A glutamine on an N-terminal helix of the bacterial nicotinamide-nucleotide amidohydrolase PncC stood out at this site: three side chains of an 84-residue minibinder formed hydrogen bonds with it. All structures and binding outcomes described here were computed predictions, not measurements.

Target sequence: MNENSTQIIARLAALACEKQLKICTAESCTGGLIAKSFTELAGSSDWFECGFVTYSNQSKTEMIGVPESVIAEYGAVSEAVVNAMASGALRNSAADVAIAVTGVAGPAGGSDEKPVGTVWIGVASSHQQKASKYHFDGNREAIREAAMRRAIEDALVIIET

Starting binder: HNNHTPAQRAEIARLRRQIKFVQDYIGKLQRQIKDYRDKKRKGKLDKAHEKELYEQYEQDKRDVPEFKKILARLQARLRRVLAL

Modelled complex:
């Protein structure tokens, strides 16, 4: 994990601790990278609750209750699915804030409508929920890393307000 | 009165861990800032990574005040729990 990623995670950790919040993740295209990166920080059990790695569509339904019909209608890489992932992770854990990520990390799996690098990031709490669509350049590793950093930034914004 | 319940003692321990974490991280950032300034003044910055080093230095300067605000709030909370 590079210094820039460590520093933004440290900022999230400090803020979550100060506000007495527990964070969970629901990761698809990032494959558990966010949870791994959180747990690399000493004392992460004070603010990190759990991570769901819902890599397959069926696991999104079975683990965190994303409706099969929503996945069928909008696809896994969509506003509807990332919102359902975030709210589902929140309902299925003791966390106060959920960070959800679903997208096309490549090198294959892109389309004209959802090219490689398309990522939806959702953040949910009991008070608010926001989903945003991003496009990240680079190879699979670069896309996954950029998605993680942006997801942490989006979480910081929601927690700060 | 200094007799704390088990729940209060757990919270005190947690706050002390969190305060130490934030204090240590502020120290890390301050050392990085000082190291950058010392090397720049002495003309010893790695020219191959000069832009990356500058960007990290600028980020460290922005982040120190934010961590200090969080530290102050954690310390205030610890003081309140200790006084119960």
């Amino acid at each position: 994990m590079n210094e820039n990623s460590t520093q933004i995670i440290a900022r999230l950790a400090a803020l979550a601790c100060e506000k007495q919040l527990k964070i969970c993740t629901a990761e698809s295209c990032t494959g558990g990278l966010i949870a791994k990166s959180f747990t690399e920080l000493a004392g992460s059990s004070d603010w990190f609750e759990c991570g769901f790695v819902t890599y397959s569509n069926q696991s999104k339904t079975e683990m965190i209750g994303v409706p099969e019909s929503v996945i069928a209608e909008y696809g896994a890489v969509s506003e509807a699915v990332v919102n359902a992932m975030a709210s589902g992770a929140l309902r299925n854990s003791a966390a106060d804030v959920a960070i959800a990520v679903t997208g096309v990390a490549g090198p294959a799996g892109g389309s004209d409508e959802k090219p490689v690098g398309t990522v939806w990031i959702g953040v949910a709490s009991s008070h608010q929920q926001k989903a945003s669509k991003y496009h990240f350049d680079g190879n699979r590793e670069a896309i996954r890393e950029a998605a993680m950093r942006r997801a942490i930034e989006d979480a910081l914004v929601i927690i700060e307000t | 009165h200094n007799n704390h319940t088990p729940a209060q003692r757990a919270e005190i321990a947690r706050l002390r861990r969190q305060i130490k974490f934030v204090q240590d991280y502020i120290g890390k950032l301050q050392r990085q800032i000082k190291d950058y300034r010392d090397k720049k003044r002495k003309g010893k910055l790695d020219k191959a990574h000069e832009k990356e080093l500058y960007e990290q230095y600028e980020q460290d300067k922005r982040d120190v005040p934010e961590f200090k605000k969080i530290l102050a709030r954690l310390q205030a909370r610890l003081r309140r729990v200790l006084a119960l």

That glutamine, target Gln7, met Gln56, Asp60 and Asp63 of the binder's second helix. Nearby, binder Phe21, Phe67 and Ile70 covered an alanine-rich patch, while Arg17 and Lys28 of the first helix formed salt bridges with target Asp46 and Glu3, respectively.

## Tyr25 to Val

When Tyr25 to Val was introduced into the starting binder, predicted binding weakened sharply. On the first helix, tyrosine had rested against target Gln7 and Ala10, whereas valine only grazed Ala10. The lost coverage probably outweighed a new salt bridge between binder Arg73 and target Glu18.

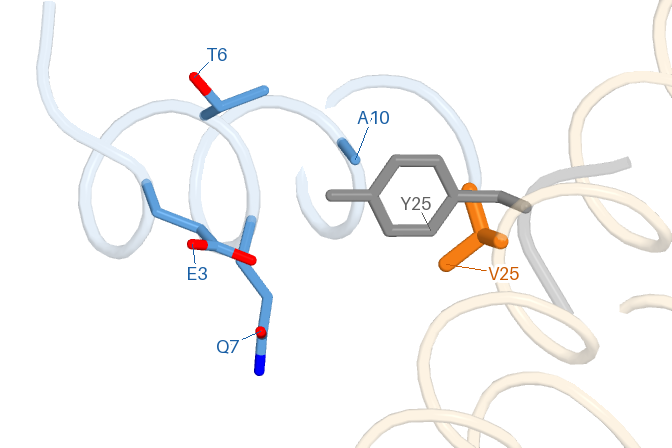
Tyr25 to Val near target Gln7 and Ala10, with the old side chain gray, the new one orange and target residues blue. In every panel, a dashed line is a polar contact in that particular model; some don't hold up in repeat predictions, and the text doesn't count them.

## Arg77 to Phe

Arg77 to Phe: modelled binding deteriorated relative to the start. This second-helix arginine had lain against target Gln20 and hydrogen-bonded to it. Phenylalanine merely brushed Glu18 and Gln20, suggesting that a nonpolar ring suited this polar edge poorly.

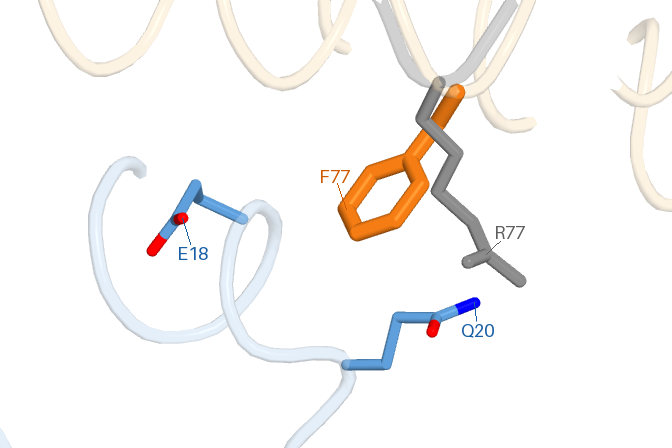
Arg77 to Phe beside target Glu18 and Gln20.

## Arg17 to Asn, Leu74 to Arg

For Arg17 to Asn with Leu74 to Arg, the verdict was a large predicted loss. Arg17 had paired with target Asp46, and second-helix Leu74 had touched target Glu18. Neutral asparagine could not preserve a salt bridge, but the mutant had no reliable placement, leaving each substitution's role uncertain.

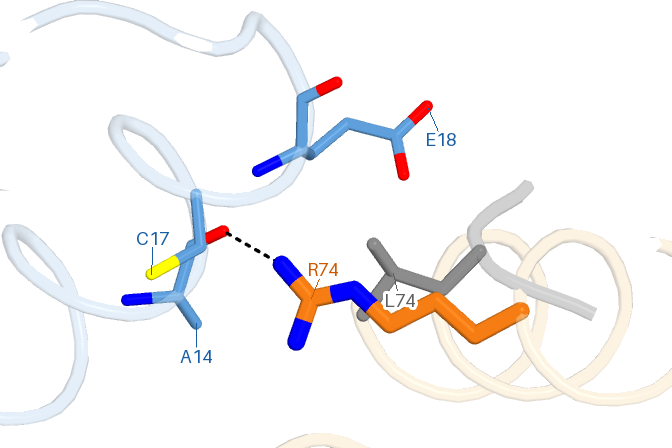
Leu74 to Arg near target Ala14, Cys17 and Glu18.

## Gln56 to Arg

What Gln56 to Arg did was reduce predicted binding. The binder gave up a hydrogen bond to target Gln7, and the longer arginine lay against target Glu3 instead. Proximity to an opposite charge apparently did not repay the lost bond.

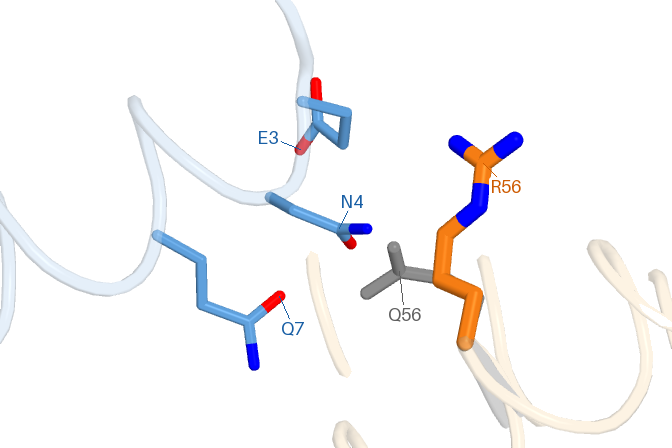
Gln56 to Arg near target Glu3, Asn4 and Gln7.

## Gln56 to Arg, Ile70 to Phe

The mutant combining Gln56 to Arg with Ile70 to Phe was predicted to perform far worse than the start. Arg56 hardly reached target Gln7. Ile70 had fitted against target Ala14, Leu15 and Glu18, while phenylalanine met Cys17 and Glu18. The binder shifted, losing contacts from its Tyr25 and Asp63 to Gln7 and from its Gln18 to Cys17. Since Arg56 alone had cost less, the bulky ring probably added to the damage.

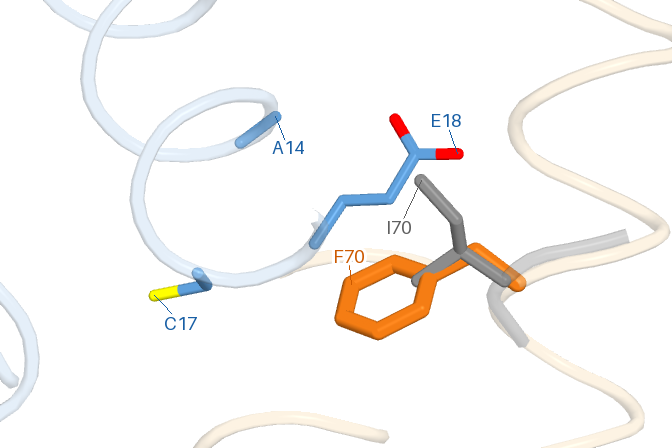
Ile70 to Phe near target Ala14, Cys17 and Glu18, with the old binder laid onto the new pose.

## Val22 to Tyr, Lys28 to Arg

When Val22 to Tyr and Lys28 to Arg entered the first helix, computed binding fell steeply. Val22 had skimmed target Ala14, and Lys28 had paired with target Glu3. Arginine kept the charge, so crowding by tyrosine seemed the likelier cause, though no dependable complex emerged to show it.

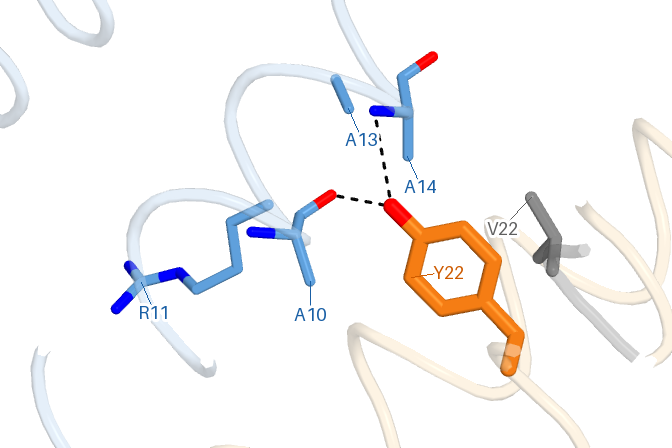
Val22 to Tyr near target Ala10, Ala13 and Ala14.

## Val22 to Glu, Ile70 to Tyr

Val22 to Glu with Ile70 to Tyr: predicted binding deteriorated greatly, and the binder's position became uncertain. Both original side chains had bordered target Ala14. Either a charge or a large ring could have been hard to accommodate on that nonpolar surface.

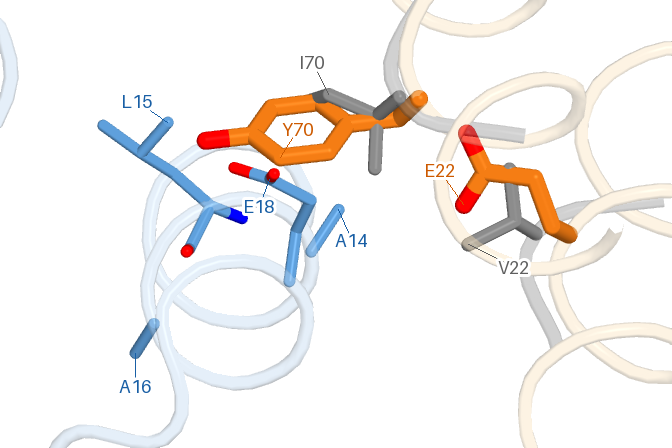
Ile70 to Tyr and Val22 to Glu near target Ala14, Leu15 and Glu18, with the mutant laid onto the earlier pose.

## Gln32 to Ser, Arg73 to Glu

The verdict on Gln32 to Ser with Arg73 to Glu was a heavy loss in modelled binding. First-helix Gln32 had lightly touched target Glu3, and second-helix Arg73 had leaned on target Glu18. Repulsion between Glu73 and Glu18 was plausible, but this double mutant could not be placed with confidence.

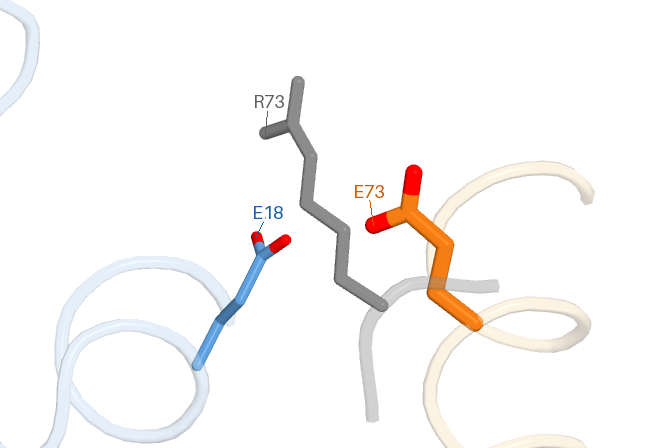
Arg73 to Glu beside target Glu18.

## Tyr25 to Arg, Asp63 to Ser

What Tyr25 to Arg and Asp63 to Ser did together was greatly reduce expected binding. Both original residues had engaged target Gln7, one by packing and one by a hydrogen bond. Disturbing it from both helices may explain why no trustworthy arrangement was found.

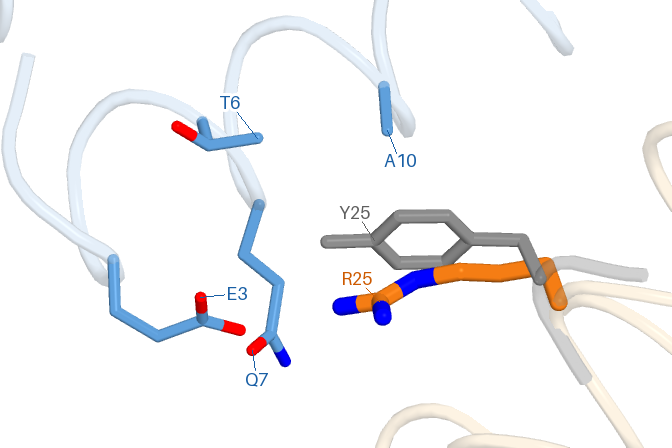
Tyr25 to Arg near target Gln7 and Ala10, with the mutant laid onto the earlier pose.

## Arg37 to Glu, Gln59 to Arg

The mutant carrying Arg37 to Glu and Gln59 to Arg was predicted to perform better than the start. On the second helix, Gln59 had only grazed target Gln7, while the longer arginine lay against target Asn4 and hydrogen-bonded to it. First-helix position 37 made no lasting contact in either form, so Arg59 was the likelier contributor, though it was not tested alone. Both substitutions were carried forward.

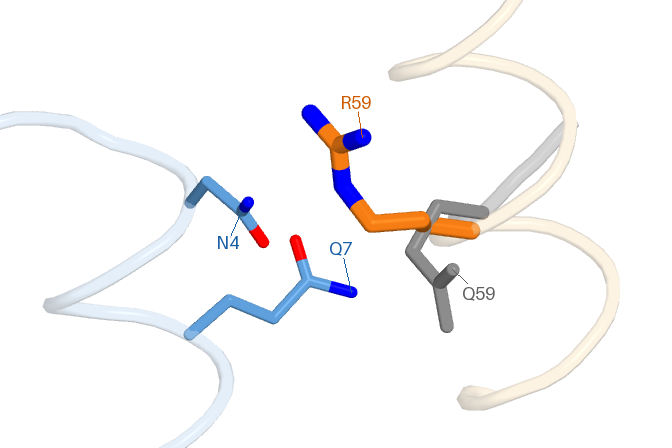
Gln59 to Arg near target Asn4 and Gln7.

## Gln18 to Asn

When Gln18 to Asn was introduced into the best design so far, predicted binding improved. The shorter amide on the first helix kept its contact with target Cys17 and added a hydrogen bond to target Asp46, suggesting a better geometric fit. Binder Phe21 also gained contact with target Ala14. Asn18 was kept.

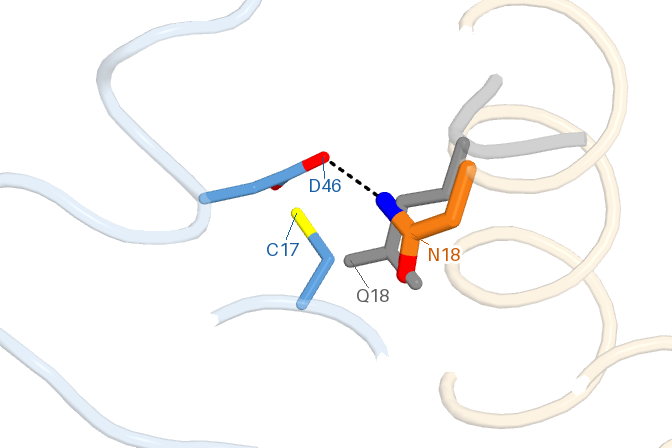
Gln18 to Asn near target Cys17 and Asp46.

## Arg14 to Met, Phe67 to Tyr

Arg14 to Met with Phe67 to Tyr: computed binding dropped far below that of the best design so far. First-helix Arg14 had rested on target Gln20, and Phe67 had covered target Ala10, Arg11 and Ala14. Burying a hydroxyl there might have been costly, but without a credible pose the cause remained open.

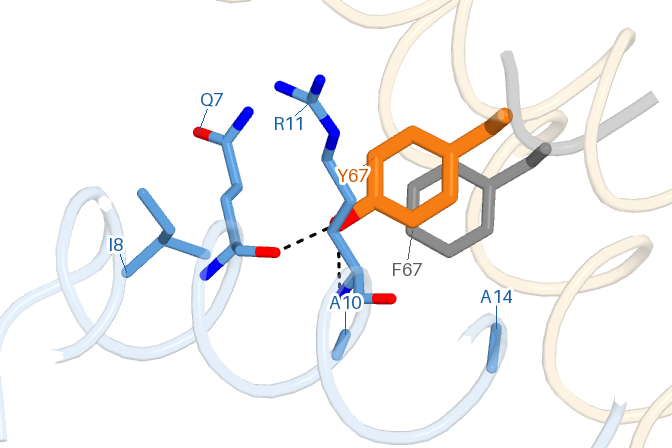
Phe67 to Tyr near target Ala10, Arg11 and Ala14.

## Arg77 to Gln

For Arg77 to Gln, the predicted verdict was neutral. The binder traded a hydrogen bond with target Gln20 for bonds to the side chain and backbone of target Glu18, and its Arg14 gained one to the backbone of target Cys17. One polar arrangement apparently replaced another, and the best design so far retained Arg77.

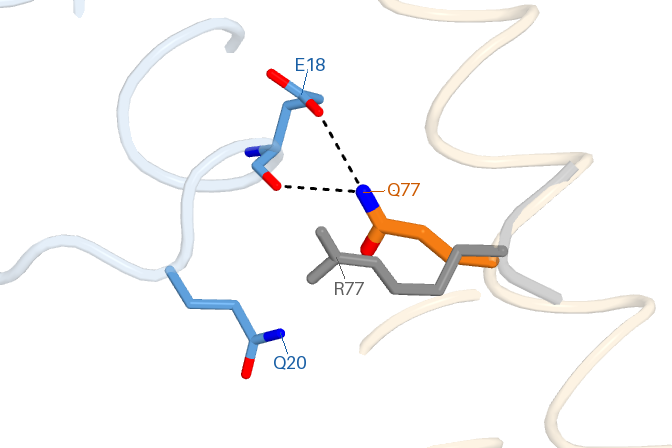
Arg77 to Gln beside target Glu18 and Gln20.

## Asp60 to Ser, Arg77 to Glu

What Asp60 to Ser and Arg77 to Glu did was cut modelled binding severely. Binder positions 60 and 56 both lost their hydrogen bonds to target Gln7. Position 77 let go of target Gln20, perhaps repelled by nearby Glu18. A new bond from binder Gln32 to target Glu3 evidently did not compensate.

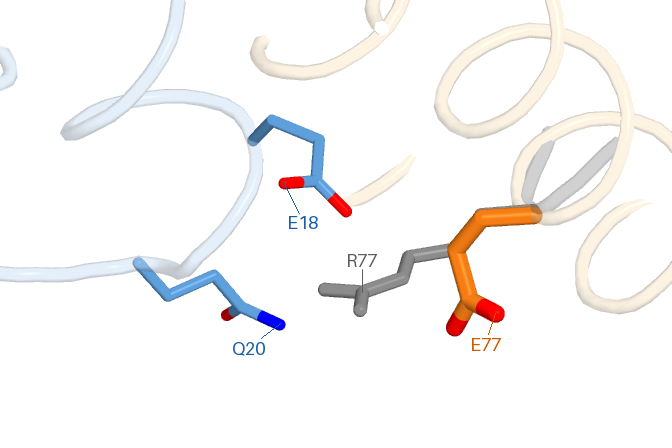
Arg77 to Glu beside target Glu18 and Gln20.

## Asn18 to Glu, Arg59 to Asp

The mutant with Asn18 to Glu and Arg59 to Asp was predicted to perform far worse than the best design so far. Asn18 had engaged target Cys17 and Asp46, and Arg59 had met target Asn4 and Gln7. No reliable complex emerged, but an acid facing Asp46 and the loss of arginine's reach were both plausible causes.

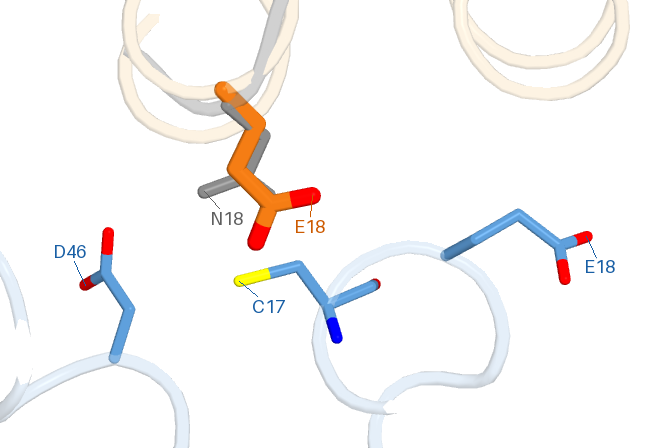
Binder Asn18 to Glu near target Cys17, Glu18 and Asp46, with the mutant laid onto the earlier pose.

## Tyr25 to Val, Glu66 to Trp

When Tyr25 to Val and Glu66 to Trp were introduced together, predicted binding improved, and both were kept. Second-helix Glu66 had made no stable contact, whereas tryptophan spread over target Arg11 and Leu15, which lost their contacts with binder Asp63 and Ile70, respectively. Val25 held target Ala10 but gave up Gln7. Because valine alone had hurt the starting binder, the broad indole ring probably drove the gain, although the background had also changed.

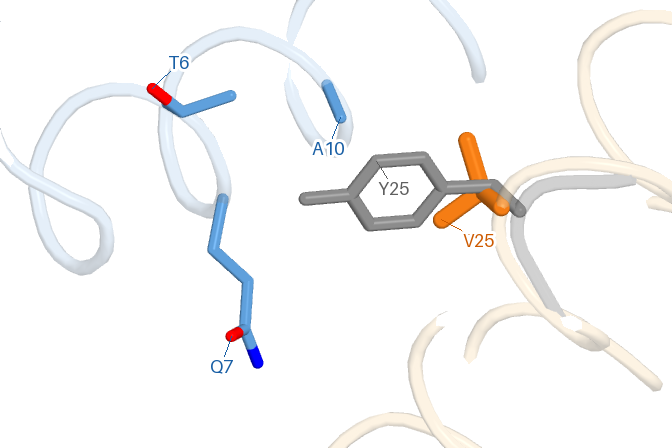
Tyr25 to Val near target Thr6, Gln7 and Ala10.

## The final design

The best design overall carried Gln18 to Asn, Tyr25 to Val, Arg37 to Glu, Gln59 to Arg and Glu66 to Trp. It was predicted to bind far better than the start, with a confidently modelled interface.

Final binder: HNNHTPAQRAEIARLRRNIKFVQDVIGKLQRQIKDYEDKKRKGKLDKAHEKELYEQYERDKRDVPWFKKILARLQARLRRVLAL

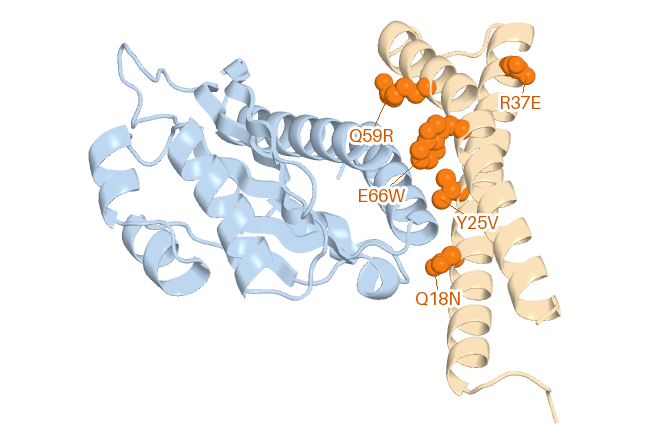
The final complex, with the target pale blue, the binder pale orange and side chains that differ from the start as orange spheres.

The predictions favored a nonpolar center, with binder Phe21, Phe67 and Ile70 over the patch formed by target Ala10, Ala13 and Ala14, probably helped by a large aromatic at position 66. Around it they favored hydrogen-bonding side chains: Gln56, Asp60 and Asp63 for target Gln7, Arg59 for target Asn4, a short amide at 18 for target Asp46, and arginine or glutamine at 77. Basic binder residues at 17 and 28 supplied the salt bridges.

They disfavored arginine at binder position 56, phenylalanine at 77, and valine at 25 on its own. On the less certain evidence of double mutants, they also argued against aromatic rings at 22 or 70, a hydroxyl on Phe67, and acids at 18, 73 or 77, close to the target's own carboxylates.